# Mutating a minibinder against a clostridial ankyrin repeat protein

The target was a set of three ankyrin repeats from Clostridia.

Target sequence: MNIFKSKDIISATKNNDIELVKSLIKSSNIDYKDKNHKSAIFYAVDNCNIDILDLLIENGADVFIKDDRGLTIFHYGMLSENSTLIDYLFYRKKFNVDIKKINKEVKDINLKDDRVFLNIIKKIF

Starting binder sequence: MIEELRKTVEKAETEESIYEALEKNFEVMDEKERRGELTQEVIIALVKLAGKLLKKLIKVKAEQQ

Predicted structure:
Amino acid sequence: MNIFKSKDIISATKNNDIELVKSLIKSSNIDYKDKNHKSAIFYAVDNCNIDILDLLIENGADVFIKDDRGLTIFHYGMLSENSTLIDYLFYRKKFNVDIKKINKEVKDINLKDDRVFLNIIKKIF
Amino acid sequence: MIEELRKTVEKAETEESIYEALEKNFEVMDEKERRGELTQEVIIALVKLAGKLLKKLIKVKAEQQ
């Protein structure tokens, strides 16, 4: 028997159902990871759905979660080449200010993470 | 500066040259930030170039298995 109903914040995010996300967000573990170690924010990024992504982040979603490949939403944002998503992730939000201030620290970490991570991924893939 | 970087990114086809272009990309970003020139347009351009380099790297690594 197929059940249409989505009952968790990840499924609601995958379906671009912002009203369902809103209804679930206070009762959900917003950083719950599925079998791929991805939280809801990863799927909002996949869909380039800025409204849901912003809603999740404003409700405390951890943007630095790494999935089973060691990638963050920032890596997927870069790979998307989507100007709106890149603008959101790297310029418009407080992440842009944090990136500038932390740019040496976070950029050193991101640069080292990116380089180390890319090497690890290439060895696996 | 960015135009030279675009040319470097376009020419990067080996793992080594891709990493060199990524380093150059971050150096340009740092220099733009130091000059107060890290505008919305510049950030988008630099991140897009980094994304292209990451895609190239994934392709090169996939071929090596």

All structures and binding effects described here were computed, and none was measured.

## Step 1: Ala50Gly and Gly51Tyr

The predicted affinity of the Ala50Gly/Gly51Tyr variant came out far behind that of the starting design, which remained the parent. Both original residues grazed target Met78, and Gly51 also lay beside target Leu79 and Glu81. The variant could not be placed reliably. Tyrosine may have been too bulky here, and glycine at 50 may have loosened the binder's third helix.

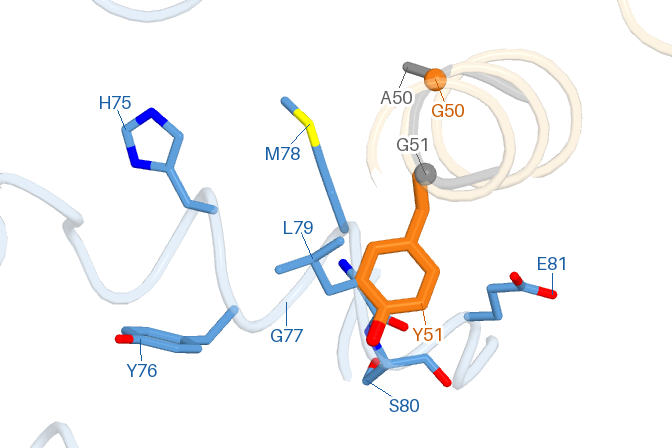
Gly51Tyr and Ala50Gly near target Met78, Leu79 and Glu81, with old side chains gray, new ones orange and target residues blue. In every panel, a dashed line is a polar contact in that particular model; only those that persist from model to model count as bonds in the text.

## Step 2: Lys55Tyr and Ile58Val

The Lys55Tyr/Ile58Val variant lost much of its predicted affinity. Binder Lys55 had formed a salt bridge with target Glu81 and a hydrogen bond to the backbone of target Leu79, which Ile58 brushed. No dependable complex emerged, plausibly because tyrosine cannot replace lysine's positive charge.

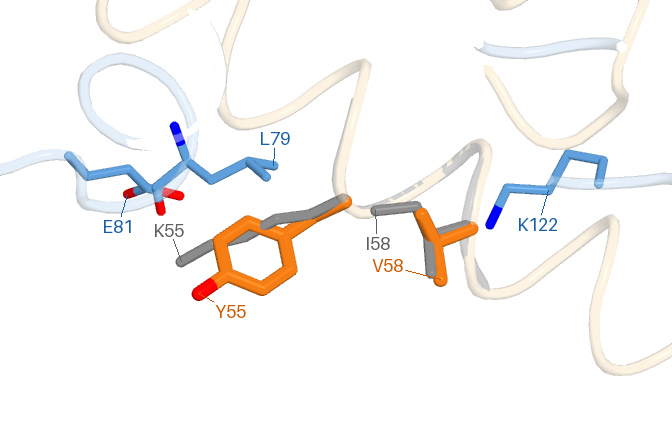
Lys55Tyr and Ile58Val with target Leu79, Glu81 and Lys122.

## Step 3: Gln40Asp and Lys61Glu

Carrying Gln40Asp and Lys61Glu, the binder was predicted to bind far worse than the parent. Gln40 had hydrogen-bonded to target Asp87 and rested against target Tyr91, while Lys61 had no lasting partner. The variant's placement was uncertain, but aspartate facing Asp87 would be expected to repel it.

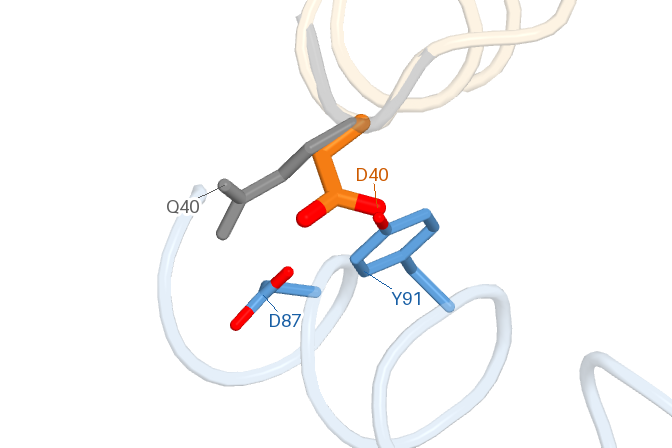
Gln40Asp with target Asp87 and Tyr91.

## Step 4: Asp30Phe and Ile58Lys

When Asp30Phe and Ile58Lys were introduced, the computed verdict was severe impairment. Asp30, in the binder's second helix, had made no consistent contact, and Ile58 had only skimmed target Leu79. With no convincing structure for the variant complex, these sparse contacts left the loss unexplained.

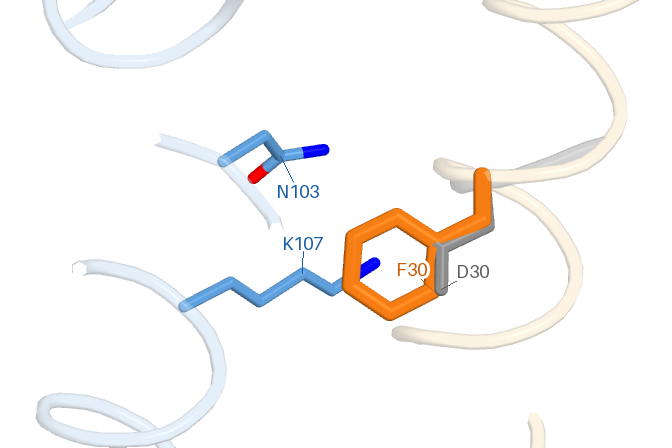
Asp30Phe with target Asn103 and Lys107.

## Step 5: Lys52Tyr and Lys61Tyr

Set against the parent, the Lys52Tyr/Lys61Tyr variant fell behind in modelled affinity. Lys52 had leaned on target Glu81, whereas Lys61 had been free, and neither tyrosine could be located with confidence. Losing a positive charge near that glutamate was one possible cause.

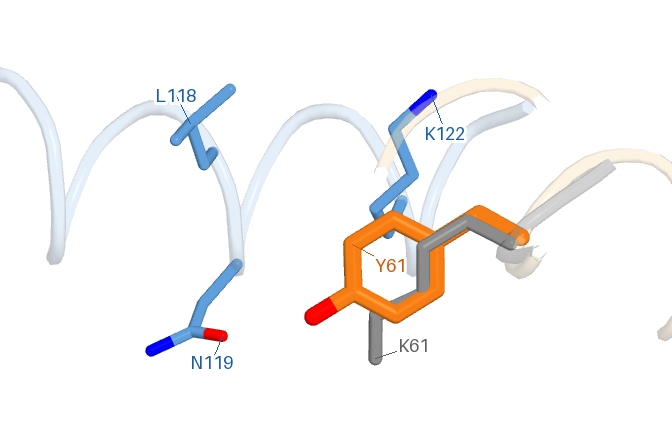
Lys61Tyr with target Leu118, Asn119 and Lys122.

## Step 6: Glu23Lys and Val47Ala

The Glu23Lys/Val47Ala variant suffered a large loss of predicted affinity. Glu23 had paired with target Arg115, and Val47 had nestled among target Met78, Ile86 and Phe90. The variant found no clear binding position. Either the charge reversal or the smaller hydrophobic side chain could have been responsible.

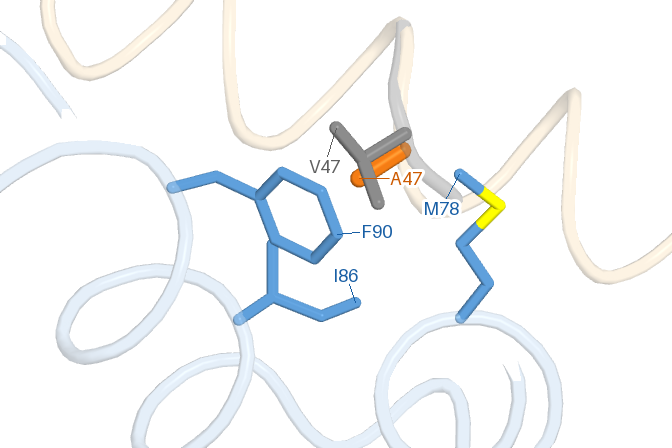
Val47Ala with target Met78, Ile86 and Phe90.

## Step 7: Glu23Ile and Gln40Glu

With Glu23Ile and Gln40Glu, the binder was expected to bind much more weakly than the parent, still the starting design. Its docking was unresolved, but isoleucine could not keep the salt bridge to target Arg115. Glutamate again put an acid where Gln40 had bonded to target Asp87, suggesting repulsion.

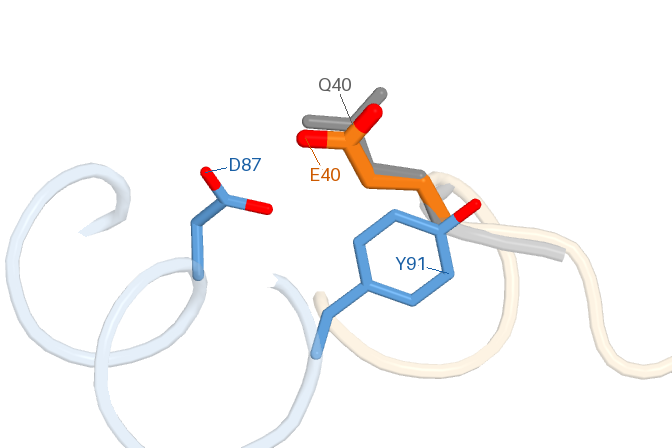
Gln40Glu with target Asp87 and Tyr91.

## Step 8: Asp30Glu and Gln40Asn

For Asp30Glu with Gln40Asn, the predicted verdict was essentially no change, and the parent stayed. The binder shifted, with position 30 still unengaged. Asn40 kept its contact with target Tyr91 but lost the hydrogen bond to target Asp87, so that bond appeared dispensable when the side chain stayed neutral.

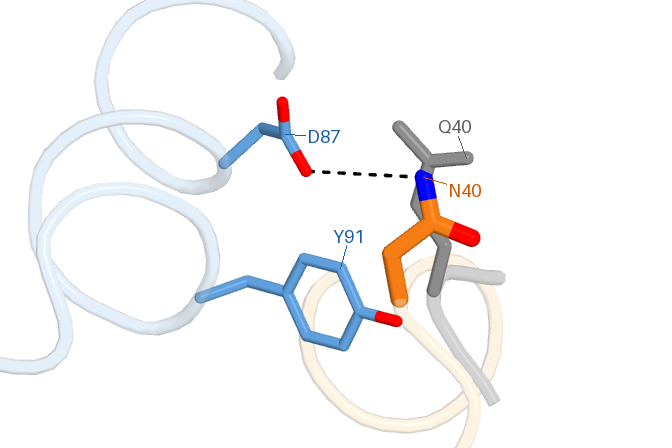
Gln40Asn with target Asp87 and Tyr91.

## Step 9: Leu22Val and Gln40Arg

The computed affinity of the Leu22Val/Gln40Arg variant came out ahead, making it the new parent. Arg40 formed a salt bridge with target Asp87 and stayed against target Tyr91, despite the like charge of target Arg92 nearby. Val22 reached target Val116, whereas leucine had lacked a partner.

The binder also moved, bringing its Tyr19 onto target Arg115 and its Glu33 into a salt bridge with target Lys123. A preference for positive charge at 40 fitted all four substitutions there, although none was tested alone.

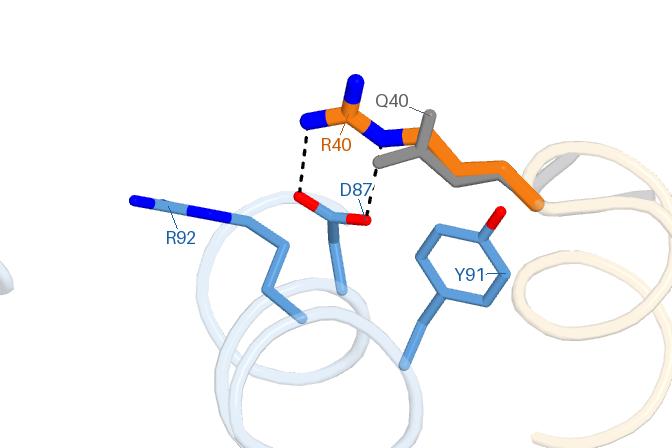
Gln40Arg with target Asp87, Tyr91 and Arg92.

## Step 10: Asp30Ser and Lys48Ala

The Asp30Ser/Lys48Ala variant lost predicted affinity sharply. In the new parent, Asp30 had paired with target Lys123, while Lys48 lay against target Glu81 and hydrogen-bonded to target Ser83. The shorter replacements kept neither bond, which probably mattered, and the binder slid away from target Arg115, Val116 and Asn119.

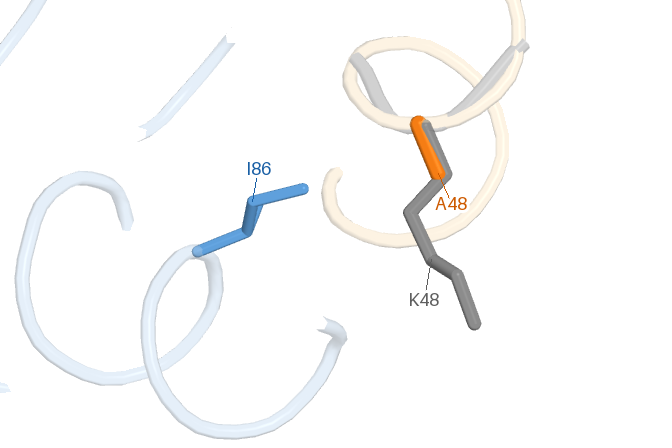
Lys48Ala with target Ile86.

## Step 11: Tyr19Met and Phe26Asp

Carrying Tyr19Met and Phe26Asp, the binder was predicted to bind better than the parent, and both mutations were kept. The second helix changed partners as the binder moved. Position 19 went from target Arg115 to Lys107, and position 26 left target Asn119 and Ile120 to meet Lys100 and hydrogen-bond to Asn103. Binder Met29 settled onto target Ile99. An acid plausibly suited this lysine-rich surface, though the gain could have come from the whole rearrangement.

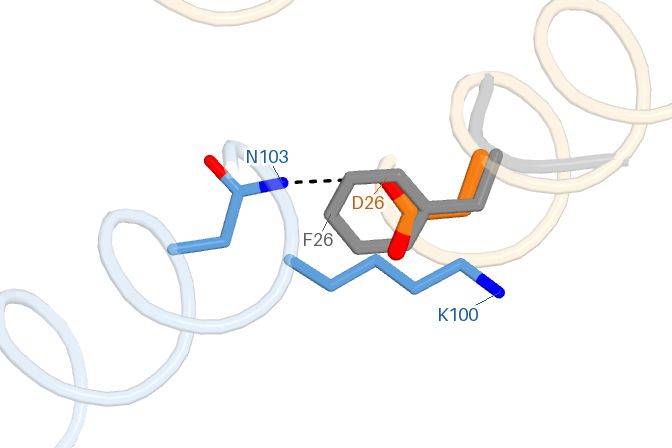
Phe26Asp with target Lys100 and Asn103.

## Step 12: Asp26Tyr and Val47Phe

Introducing Asp26Tyr and Val47Phe impaired modelled binding. Tyr26 rested on target Lys104, giving up aspartate's contacts with Lys100 and Asn103. Phe47 kept target Met78 and Phe90 but traded Ile86 for Ile99 and Asn103. The ring's longer reach apparently either fitted poorly or failed to offset losing the aspartate.

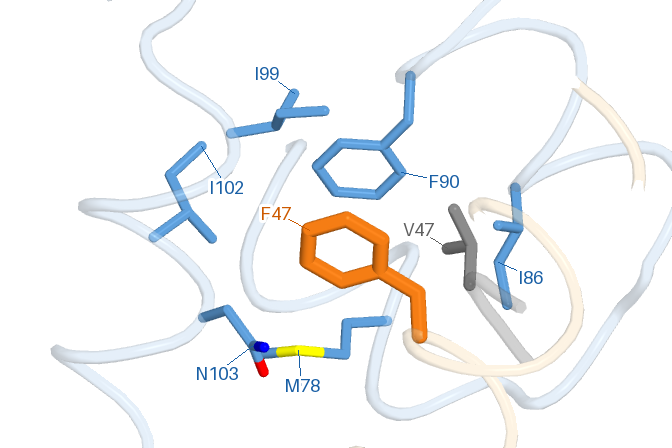
Val47Phe with target Met78, Ile86, Phe90, Ile99 and Asn103.

## Step 13: Met29Lys, Lys48Glu and Ile58Ala

The predicted affinity of the Met29Lys/Lys48Glu/Ile58Ala variant trailed the parent's by a wide margin. Met29 had covered target Ile99, Lys48 had bonded to target Ser83, and Ile58 had touched target Ile109 and Ile124. No trustworthy arrangement remained. Lost hydrophobic packing and a new acid near target Glu81 were both plausible causes.

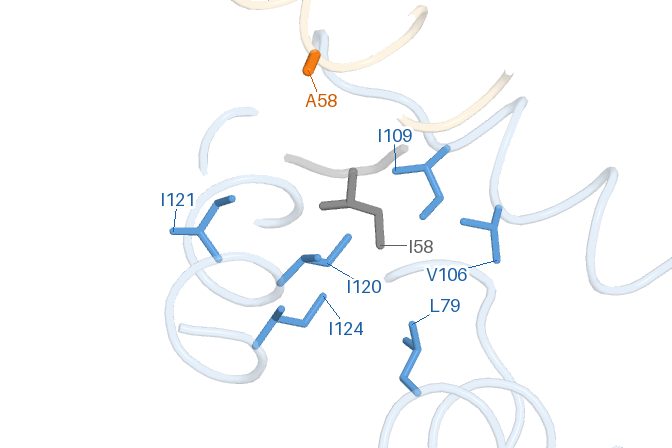
Ile58Ala with target Leu79, Val106, Ile109, Ile121 and Ile124.

## Step 14: Lys52Arg and Ala62Val

The Lys52Arg/Ala62Val variant gained predicted affinity and became the parent. Lys52 had by now scarcely reached target Glu81, whereas the longer arginine formed a salt bridge with it. Val62 lightly met target Leu111, which alanine had not, and binder Ile58 picked up target Phe117. Both charge pairing and extra packing may have contributed.

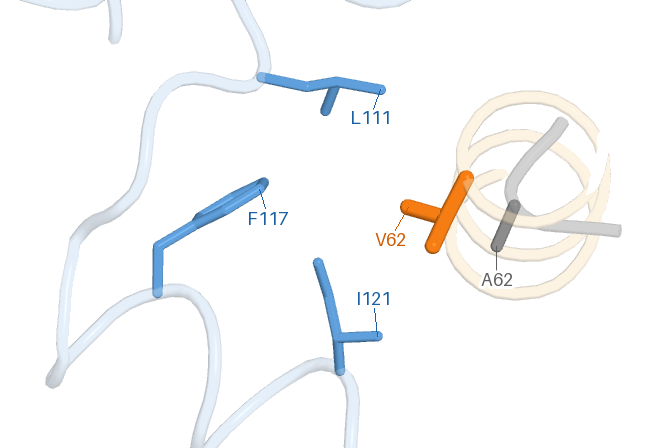
Ala62Val with target Leu111, Phe117 and Ile121.

## Step 15: Met29Gln and Lys59Trp

With Met29Gln and Lys59Trp, the binder was expected to bind far worse than the parent. Met29 had lain on target Ile99, Lys59 had no regular partner, and the variant's position was unclear. This second polar replacement at 29 suggested a need for hydrophobicity, although the tryptophan could not be excluded as the cause.

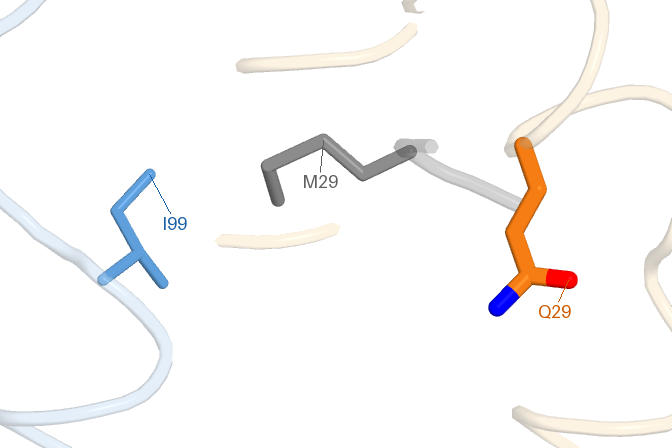
Met29Gln with target Ile99.

## Step 16: Asp26Arg and Val62Glu

The computed verdict on Asp26Arg with Val62Glu was a large impairment. Arg26 left target Lys100 and Asn103 for Lys123 and sat near the like charge of target Lys107, while Glu62 lost touch with target Leu111. The binder shifted, and its Met29 came off target Ile99. Repulsion from the target's lysines was a likely contributor.

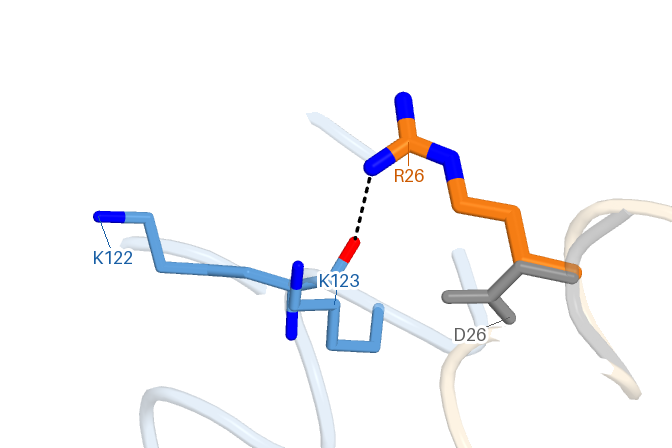
Asp26Arg with target Lys122 and Lys123.

## Step 17: Ala50Leu, Leu54Gly and Ile58Tyr

In modelled affinity, the Ala50Leu/Leu54Gly/Ile58Tyr variant came out ahead of the parent and replaced it. Leu50 kept alanine's contact with target Met78, adding target Asn103 and a backbone hydrogen bond to target Lys107. Gly54 surrendered leucine's packing against target Asn103 and Val106. Tyr58 hydrogen-bonded to the backbone of target Val106, kept Phe117 and Ile121, and exchanged Leu79 for Ile109 and Leu111.

Binder Asp26 meanwhile lost its hydrogen bond to target Asn103. The three mutations lay on successive turns of one helical face, so shrinking the middle residue may have let its enlarged neighbours fit.

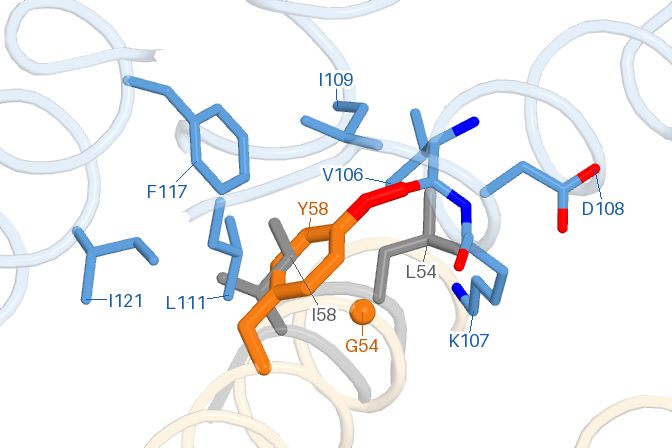
Ile58Tyr and Leu54Gly with target Val106, Lys107, Ile109, Leu111, Phe117 and Ile121.

## Step 18: Ile43Leu and Tyr58Ile

The Ile43Leu/Tyr58Ile variant roughly kept its predicted affinity, and the parent was retained. Leu43 held target Tyr91 but swapped Phe90 for Ile99. Ile58 lacked tyrosine's hydrogen bond and rested on target Leu79 and Ile121, while binder Ile44 gained target Ile86. Tyrosine therefore seemed inessential, unless Leu43 had compensated for it.

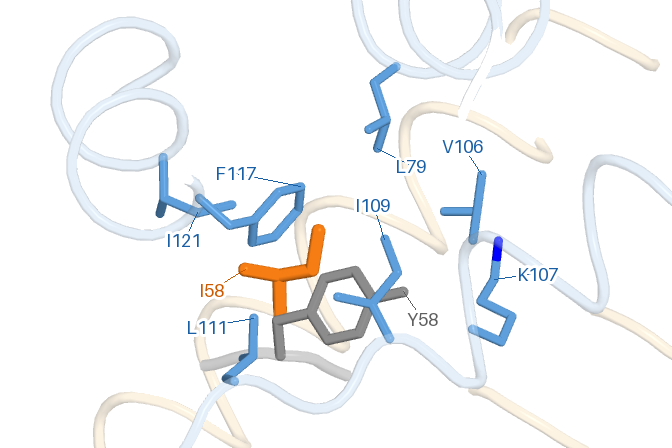
Tyr58Ile with target Leu79, Val106, Ile109, Phe117 and Ile121.

## Step 19: Met19Tyr and Gly54Leu

Carrying Met19Tyr and Gly54Leu, the binder was predicted to bind far worse than the parent. Tyr19 only grazed target Lys107, where methionine had packed. Leu54 reached target Leu79 and Val106, but binder Leu50 and Leu57 lost their hold on Lys107, and binder Val47 left target Ile99. Leucine, accommodated earlier, may have propped the interface open once flanked by Leu50 and Tyr58, though Tyr19 could also have contributed.

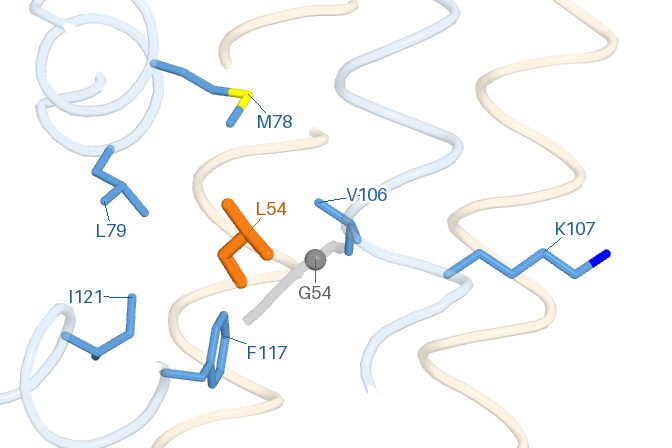
Gly54Leu with target Met78, Leu79, Val106 and Lys107.

## The final design

The best design came from step 17 and was predicted to bind far better than the start, with a confidently modelled interface. It carried Tyr19Met, Leu22Val, Phe26Asp, Gln40Arg, Ala50Leu, Lys52Arg, Leu54Gly, Ile58Tyr and Ala62Val.

Final binder sequence: MIEELRKTVEKAETEESIMEAVEKNDEVMDEKERRGELTREVIIALVKLLGRLGKKLYKVKVEQQ

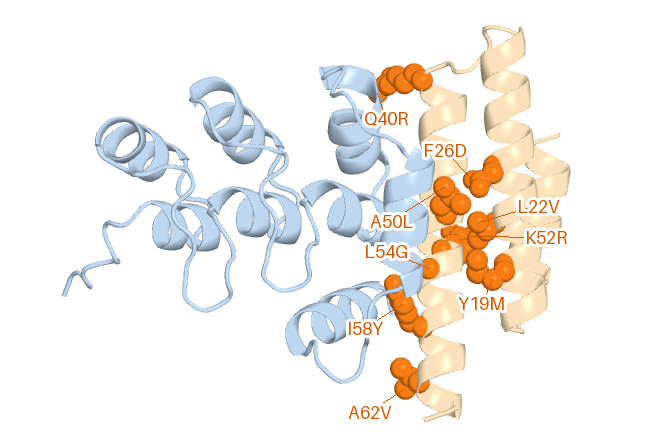
The final complex, with the target pale blue, the binder pale orange and side chains that differ from the start as orange spheres.

## What this target wants from a binder

Because mutations always came in groups, preferences at single positions remained inferences. The predictions favored a hydrophobic stripe along the binder's third helix: Ile43, Val47 and Leu50 against the target patch of Met78, Ile86, Phe90 and Tyr91, and tyrosine or isoleucine at 58 near target Ile121. Between Leu50 and Tyr58, they favored glycine at 54.

Beside that stripe they favored positive side chains, with binder Arg40 facing target Asp87, and binder Lys48, Arg52 and Lys55 around target Glu81. On the second helix they favored Asp26 and Asp30 near target Lys100, Met29 on target Ile99 and Met19 against target Lys107.

The predictions argued against acids at binder positions 40 and 48, removing the positive charge at 48, 52 or 55, arginine or an aromatic ring at 26, and polar residues at 29. They also disfavored alanine or phenylalanine at 47, small or charged residues at 58, and bulk at 51, or at 54 once its neighbours were large.